The starting design is a 121-residue nanobody that meets a bacterial pyridoxamine 5'-phosphate oxidase family protein with its CDR2 and CDR3 loops and part of its framework. Binding has not been measured: every structure and outcome here is a computed prediction.

Target sequence: MEVTTFSDMQAEFLVRVNQAVYCNMATVDRHNRPRSRVMHPVWEGSTGWVISWPETPKFRHLAHNPQVSLAYLADPYKPVYVDATAEWLTDRAEQMRVWDYYKTVPPPMGFDPEPHYGSIDHHHFGLLRLIPWRIELYTLNGESVIWRQTSG

Starting nanobody: EVQLVESGGGLVQPGGSLRLSCAASGRGFSTYDMGWFRQAPGKGRELVASIDKDGDDTYYPDSVEGRFTISRDNAKRMVYLQMNSLRAEDTAVYYCAAYKEFGYLVRFYYWGQGTQVTVSS

This is the structural model for those sequences.
Amino acid sequence: MEVTTFSDMQAEFLVRVNQAVYCNMATVDRHNRPRSRVMHPVWEGSTGWVISWPETPKFRHLAHNPQVSLAYLADPYKPVYVDATAEWLTDRAEQMRVWDYYKTVPPPMGFDPEPHYGSIDHHHFGLLRLIPWRIELYTLNGESVIWRQTSG
Amino acid sequence: EVQLVESGGGLVQPGGSLRLSCAASGRGFSTYDMGWFRQAPGKGRELVASIDKDGDDTYYPDSVEGRFTISRDNAKRMVYLQMNSLRAEDTAVYYCAAYKEFGYLVRFYYWGQGTQVTVSS
Repeated sequence: MEVTTFSDMQAEFLVRVNQAVYCNMATVDRHNRPRSRVMHPVWEGSTGWVISWPETPKFRHLAHNPQVSLAYLADPYKPVYVDATAEWLTDRAEQMRVWDYYKTVPPPMGFDPEPHYGSIDHHHFGLLRLIPWRIELYTLNGESVIWRQTSG
Repeated sequence: EVQLVESGGGLVQPGGSLRLSCAASGRGFSTYDMGWFRQAPGKGRELVASIDKDGDDTYYPDSVEGRFTISRDNAKRMVYLQMNSLRAEDTAVYYCAAYKEFGYLVRFYYWGQGTQVTVSS
């Protein structure tokens, strides 16, 4: 089933991503090979936020190719697949807003980043914005639900 | 576990080159991502290069991109930092570190004691 607005899938999306909390994020390296690591996105509507250390190899992957694939696998028969573009955000006002937003999201998805970073001024603090163009609520033994971003 | 010992620091002229080495002892070296950090007097530690556990992917900040090269040899348990076109602002104690990423965290497991690099005429 395809839905035209994210809100039509949002409740089930949040159930599944809150159950898993962590996802695998695939990036494309400079040799066009997929590379993966565990990430902890916090979702605001259809936008994904990831606080992460930007000075890692994935920074060069995203500079090369901003396309990412996320997989949430709490129930292997009901995964969530997110196809998105990823961008490191340097806008300080948005960084501060999202830092505070993390604290408002209920655990285990949301958390207070301060114990881990000390403050938002930590020199390795980075913010990654995930803008999905396709989300699939895959269901092996039932109907899958697909949302695609319709850019205007 | 893993012990890290840096070597190769010293006094060098601006525009010169220096190669730092980090020798690892103990088990599990090949399972860590590795990085070189530097700390100038009165400043925090700054990452200058990182390399994944396989040696395939690297990162450099803009301040050293094109001048510094990290490499590793897992069979010899070595990490290297080739520093070219050195500048006065590269003067610092350089540290080798072993770390892992998980979610939003970078966890540092082991640090070397550091090696001094001084760039002056």

Numbering is sequential along each chain, with no antibody scheme, and residues belong to the binder unless marked as the target's. Aspartates in CDR2 pair with target R30 and R35. CDR3 reaches target Y22, V38, K58, H116 and Y117, while F37, V106 and F108 gather around target W53.

S50 grazes target E55, T56 and P57, Y59 lies against target E55 and F59, F102 against target Y22 and V38, and L105 against target H116. Would S50L, Y59G, F102W and L105M improve predicted binding?

Result: Yes, an improvement, and this candidate becomes the parent sequence. L50 settles against target E55 and T56, W102 keeps the same partners, and G59 and M105 make only light contact. Leucine's closer fit may contribute, though the four swaps come together.

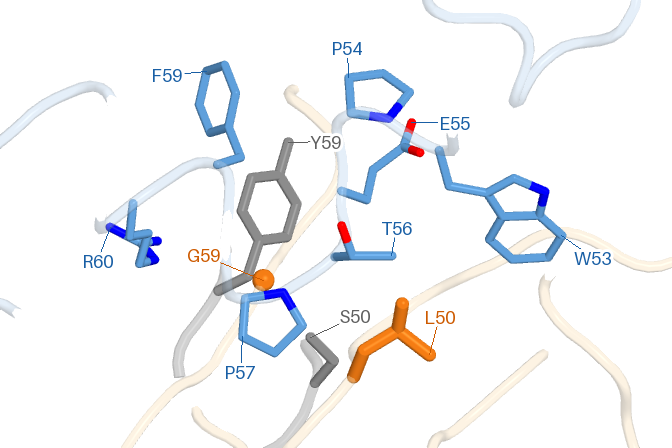
Y59G and S50L near target E55, T56, F59 and R60, with old side chains gray, new ones orange and target residues blue. Each close-up shows one of several predicted models, with close polar atoms joined by dashes; the discussion ignores those that don't recur across predictions.

D54 forms a salt bridge with target R35, and F108 rests on target W53. Do D54T and F108Y give the target a stronger predicted partner?

Result: No, a weaker one. Both contacts disappear and the binder shifts, drawing F37 off target W53. Any of these losses could matter.

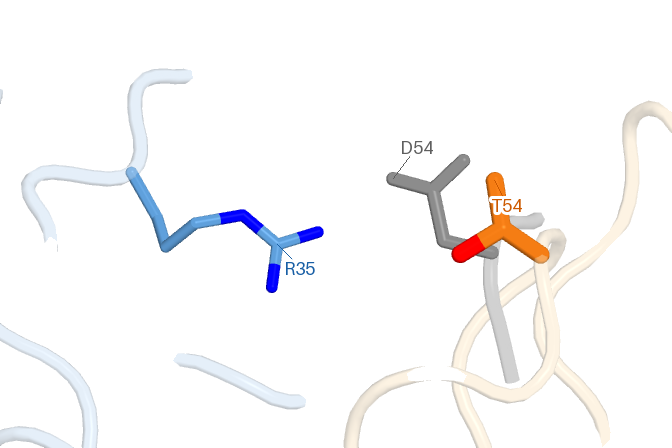
D54T beside target R35.

Y104 lies against target H40, F111 and H116, and hydrogen-bonds to target H116 and Y117. In what direction, if any, does Y104G move modelled binding?

Result: Upward, and the swap is kept. The G104 backbone hydrogen-bonds to target S52, and M105 settles onto target H116 and Y117. Removing the ring probably lets the loop seat better.

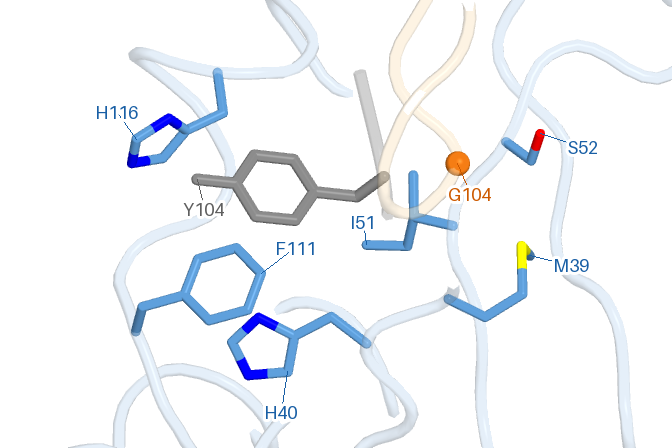
Y104G near target H40, S52, F111 and H116.

D57 pairs with target R30 and R35 and hydrogen-bonds to target H61. E101 pairs with target K58, G104 bonds to target S52, and V106 touches target W53. After D57I, E101D, G104R and V106N, is the binder predicted to attach better?

Result: No, far less well. D101 keeps its salt bridge, but I57 loses aspartate's polar contacts, N106 leaves target W53, and R104 occupies the former tyrosine site as M105 slips off target Y117. The damage may be shared.

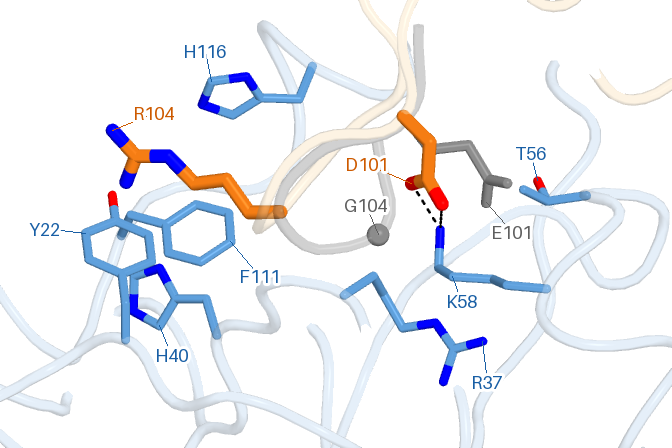
G104R and E101D near target H40, K58, F111 and H116.

D56 contacts target R30 and R33, and G103 makes a backbone hydrogen bond with target V38. Would D56E and G103A improve on the parent sequence's predicted binding?

Result: Yes, and both swaps carry forward. E56 repeats the old contacts, while A103 keeps its bond, nestles against target Y22 and M39, and adds a backbone bond to target Y117. A methyl group filling a small gap seems the likelier explanation, although neither swap is tested alone.

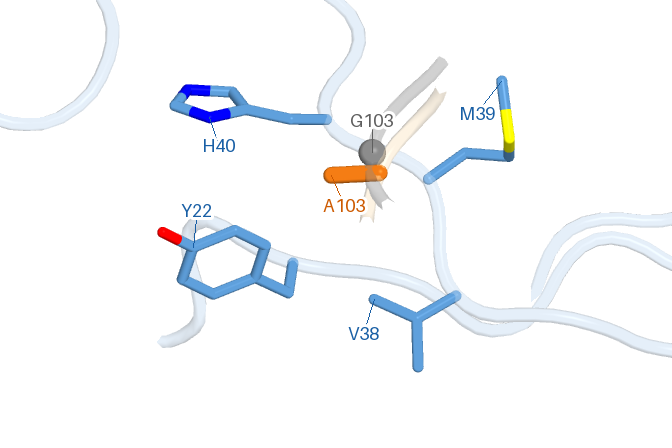
G103A among target Y22, V38, M39 and H40.

L50 now rests on target T56 and P57. Does L50Y make a stronger partner in the prediction?

Result: No, a weaker one. Tyrosine touches target E55 and hydrogen-bonds to the backbone of target T56, but D52 loses contact with target P57. The ring may be too bulky for CDR2 to sit comfortably.

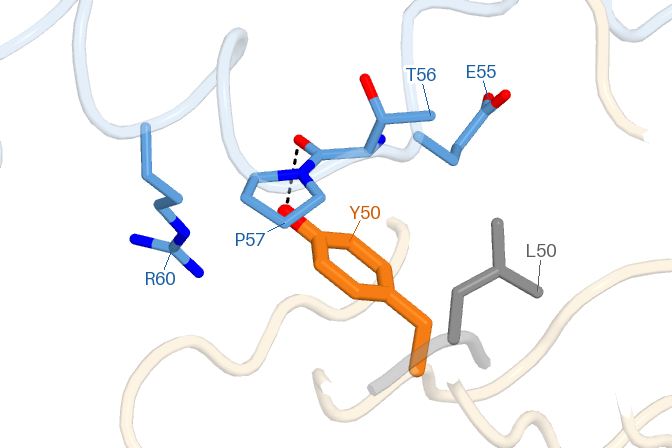
L50Y near target E55, T56, P57 and R60.

D57 engages target R30, P57 and H61, and the T58 backbone bonds to target R60. Which way, if any, do D57H and T58F move computed binding?

Result: Sharply downward. F58 keeps the backbone bond, and H57 hydrogen-bonds to target R35, but the salt bridge to target R30 goes, as does that between E65 and target R60. Losing negative charge beside these arginines is plausibly costly.

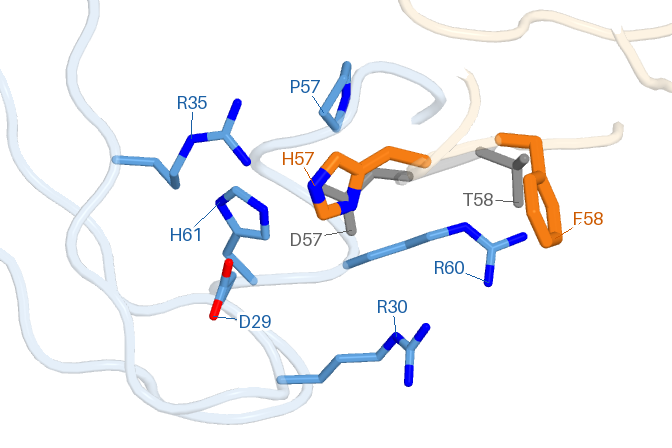
D57H and T58F near target R30, R35, R60 and H61.

Y99 brushes target P57, and M105 lies on target H116 and Y117. After Y99R and M105L, is the binder expected to attach better?

Result: No, much less well. R99 only skims target E55 and T56, L105 keeps methionine's partners, and D52 leaves target P57. These modest changes do not explain so large a drop.

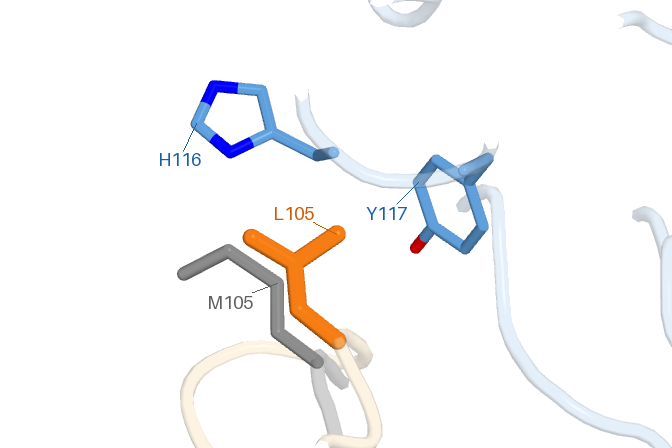
M105L beside target H116 and Y117.

L50 touches target T56 and P57, while A103 fits against target Y22 and M39 and bonds to target V38 and Y117. Would L50W and A103Y improve predicted affinity?

Result: No, a large setback. Both rings find contacts, but Y103 loses alanine's backbone bonds and F37 parts from target W53. One or both sites are probably overfilled.

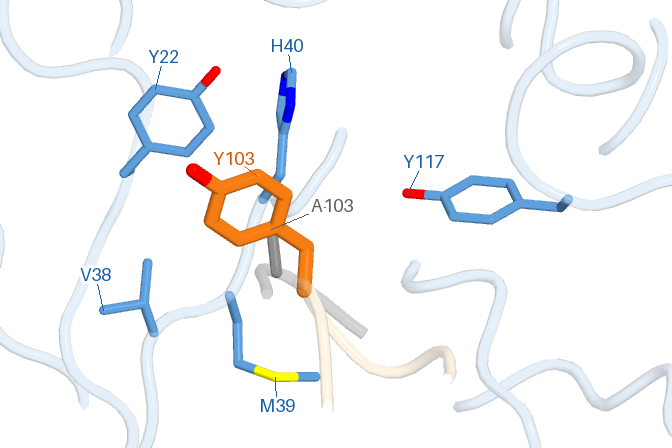
A103Y near target Y22, V38, M39 and Y117.

T58 bonds through its backbone to target R60, and Y99 lightly touches target P57. Do T58D and Y99F give a stronger modelled partner?

Result: No, an equivalent one, so the parent sequence stays. Both contacts persist, suggesting that neither hydroxyl group matters much.

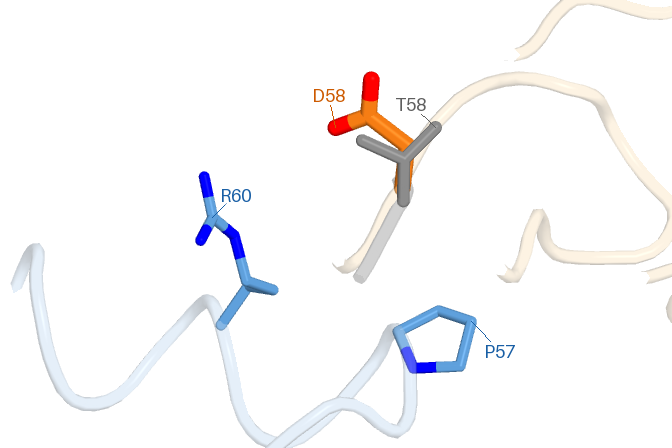
T58D beside target P57 and R60.

I51 grazes target P57, E56 engages target R30 and R33, D57 holds target R30 and H61, and F108 meets target W53. Where, if anywhere, do I51E, E56L, D57W and F108Y take predicted binding?

Result: Far downward. W57 spreads over target E55, T56, P57 and R60, but the salt bridges from positions 56 and 57 vanish. E51 has no lasting contact, and F37 and Y108 fall away from target W53. Lost charge pairing and looser aromatic packing probably both count.

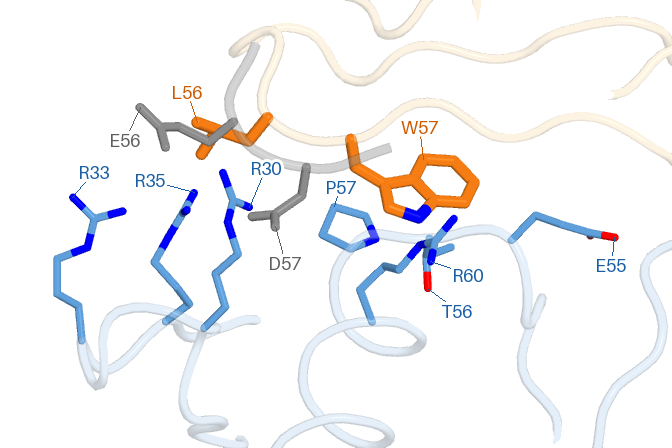
D57W and E56L near target R30, R33, R35, P57 and R60.

T58 has its backbone bond to target R60, while R107 has no consistent target partner. After T58P and R107I, does the modelled binder attach better?

Result: Yes, it attaches better, and both swaps join the parent sequence. P58 keeps the bond and I107 still lacks a partner. L47 gains target W53 and L50 moves from target P57 to target E55, while some other CDR2 contacts fade. Proline may stiffen the loop usefully, but the contacts leave the cause open.

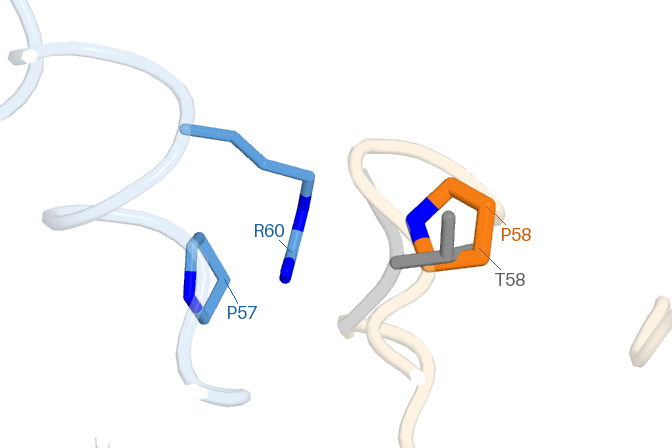
T58P beside target P57 and R60.

L50 leans on target E55, and G59 skims target E55 and R60. Would restoring the starting residues with L50S and G59Y improve computed binding?

Result: No, a setback. Y59 regains target E55 and F59, but S50 hardly reaches the surface, and F37 and L47 both lose target W53. The pair seems to seat the framework less well.

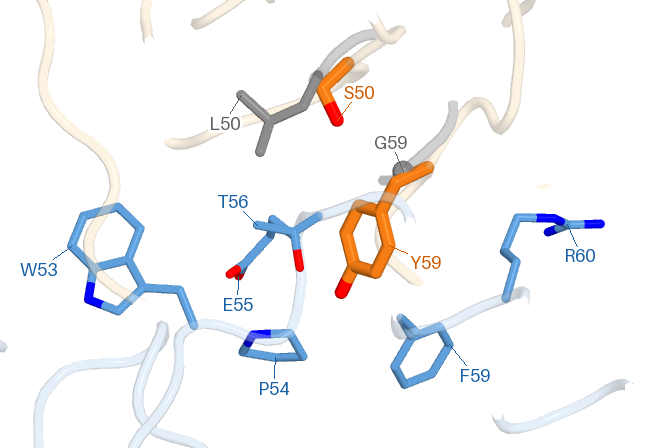
G59Y and L50S near target W53, E55, F59 and R60.

D54 pairs with target R35, and W102 rests on target V38. Do D54Q and W102M offer a stronger predicted partner?

Result: No, a comparable one, and neither swap is kept. Q54 gives up the salt bridge, and M102 touches target Y22 and V38. E56 switches from target R30 to target R35, which may compensate for the missing charge.

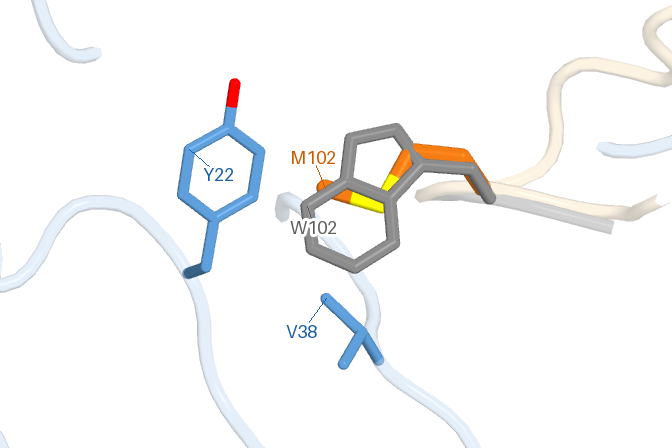
W102M beside target Y22 and V38.

L50 sits against target E55. In what direction, if any, does L50S alone move expected binding?

Result: Downward. Serine hydrogen-bonds to the backbone of target E55 and touches target P57, yet L47 loses target W53 and A103 loses target Y22. Leucine's nonpolar bulk apparently supports the wider fit better than the polar bond does.

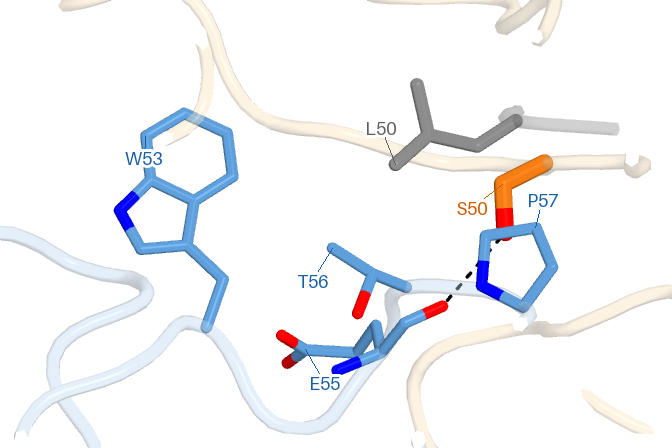
L50S near target W53, E55, T56 and P57.

L50 contacts target E55, and D54 pairs with target R35. After L50T and D54Y, is attachment predicted to be better?

Result: No, far worse. T50 hydrogen-bonds to target E55 and R60, while Y54 merely brushes target R35, which pairs with D52, E56 and D57 instead. A small polar residue at 50 may again fit poorly, but its effect cannot be separated from the tyrosine's.

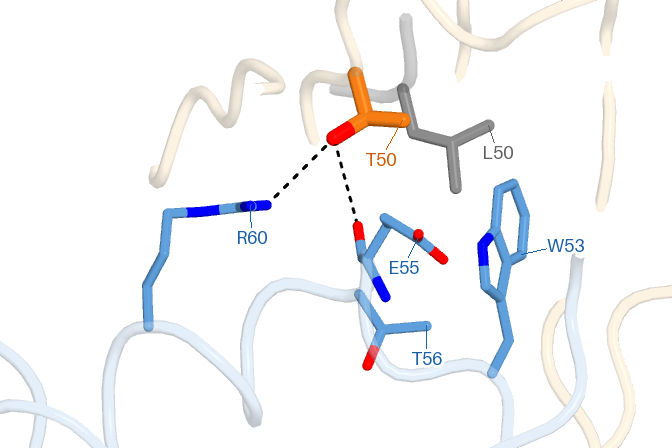
L50T near target W53, E55, T56 and R60.

The best design is the candidate that adds T58P and R107I, carrying also S50L, D56E, Y59G, F102W, G103A, Y104G and L105M. It is predicted to bind far better than the start, with a confidently modelled interface.

Final sequence: EVQLVESGGGLVQPGGSLRLSCAASGRGFSTYDMGWFRQAPGKGRELVALIDKDGEDPGYPDSVEGRFTISRDNAKRMVYLQMNSLRAEDTAVYYCAAYKEWAGMVIFYYWGQGTQVTVSS

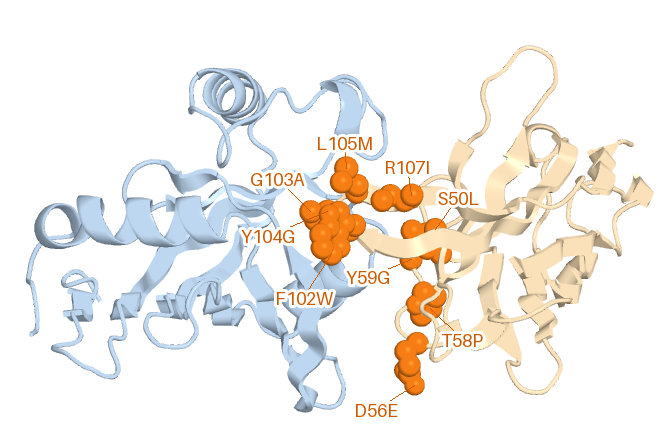
The final complex, with the target pale blue, the binder pale orange and side chains that differ from the start as orange spheres.

In CDR3, the predictions favor small residues at 103 and 104: alanine against target Y22, its backbone bonded to target V38 and Y117, then glycine bonded to target S52. Around them, E101 pairs with target K58, a large nonpolar residue at 102 covers target V38, and M105 lies on target H116 and Y117. Nonpolar F37, L47, V106 and F108 enclose target W53.

In CDR2, they favor leucine at 50 over both serine and tyrosine, and acidic side chains facing target R30, R35 and H61. Every candidate replacing D57 fares far worse, though always with other swaps, whereas D54 gives way in one candidate at no evident cost. Position 58 bonds to target R60 through its backbone and accepts proline. The predictions argue against bulk at 103 or 104, aromatic or small polar residues at 50, stripping the acidic patch, and loosening the cluster around target W53.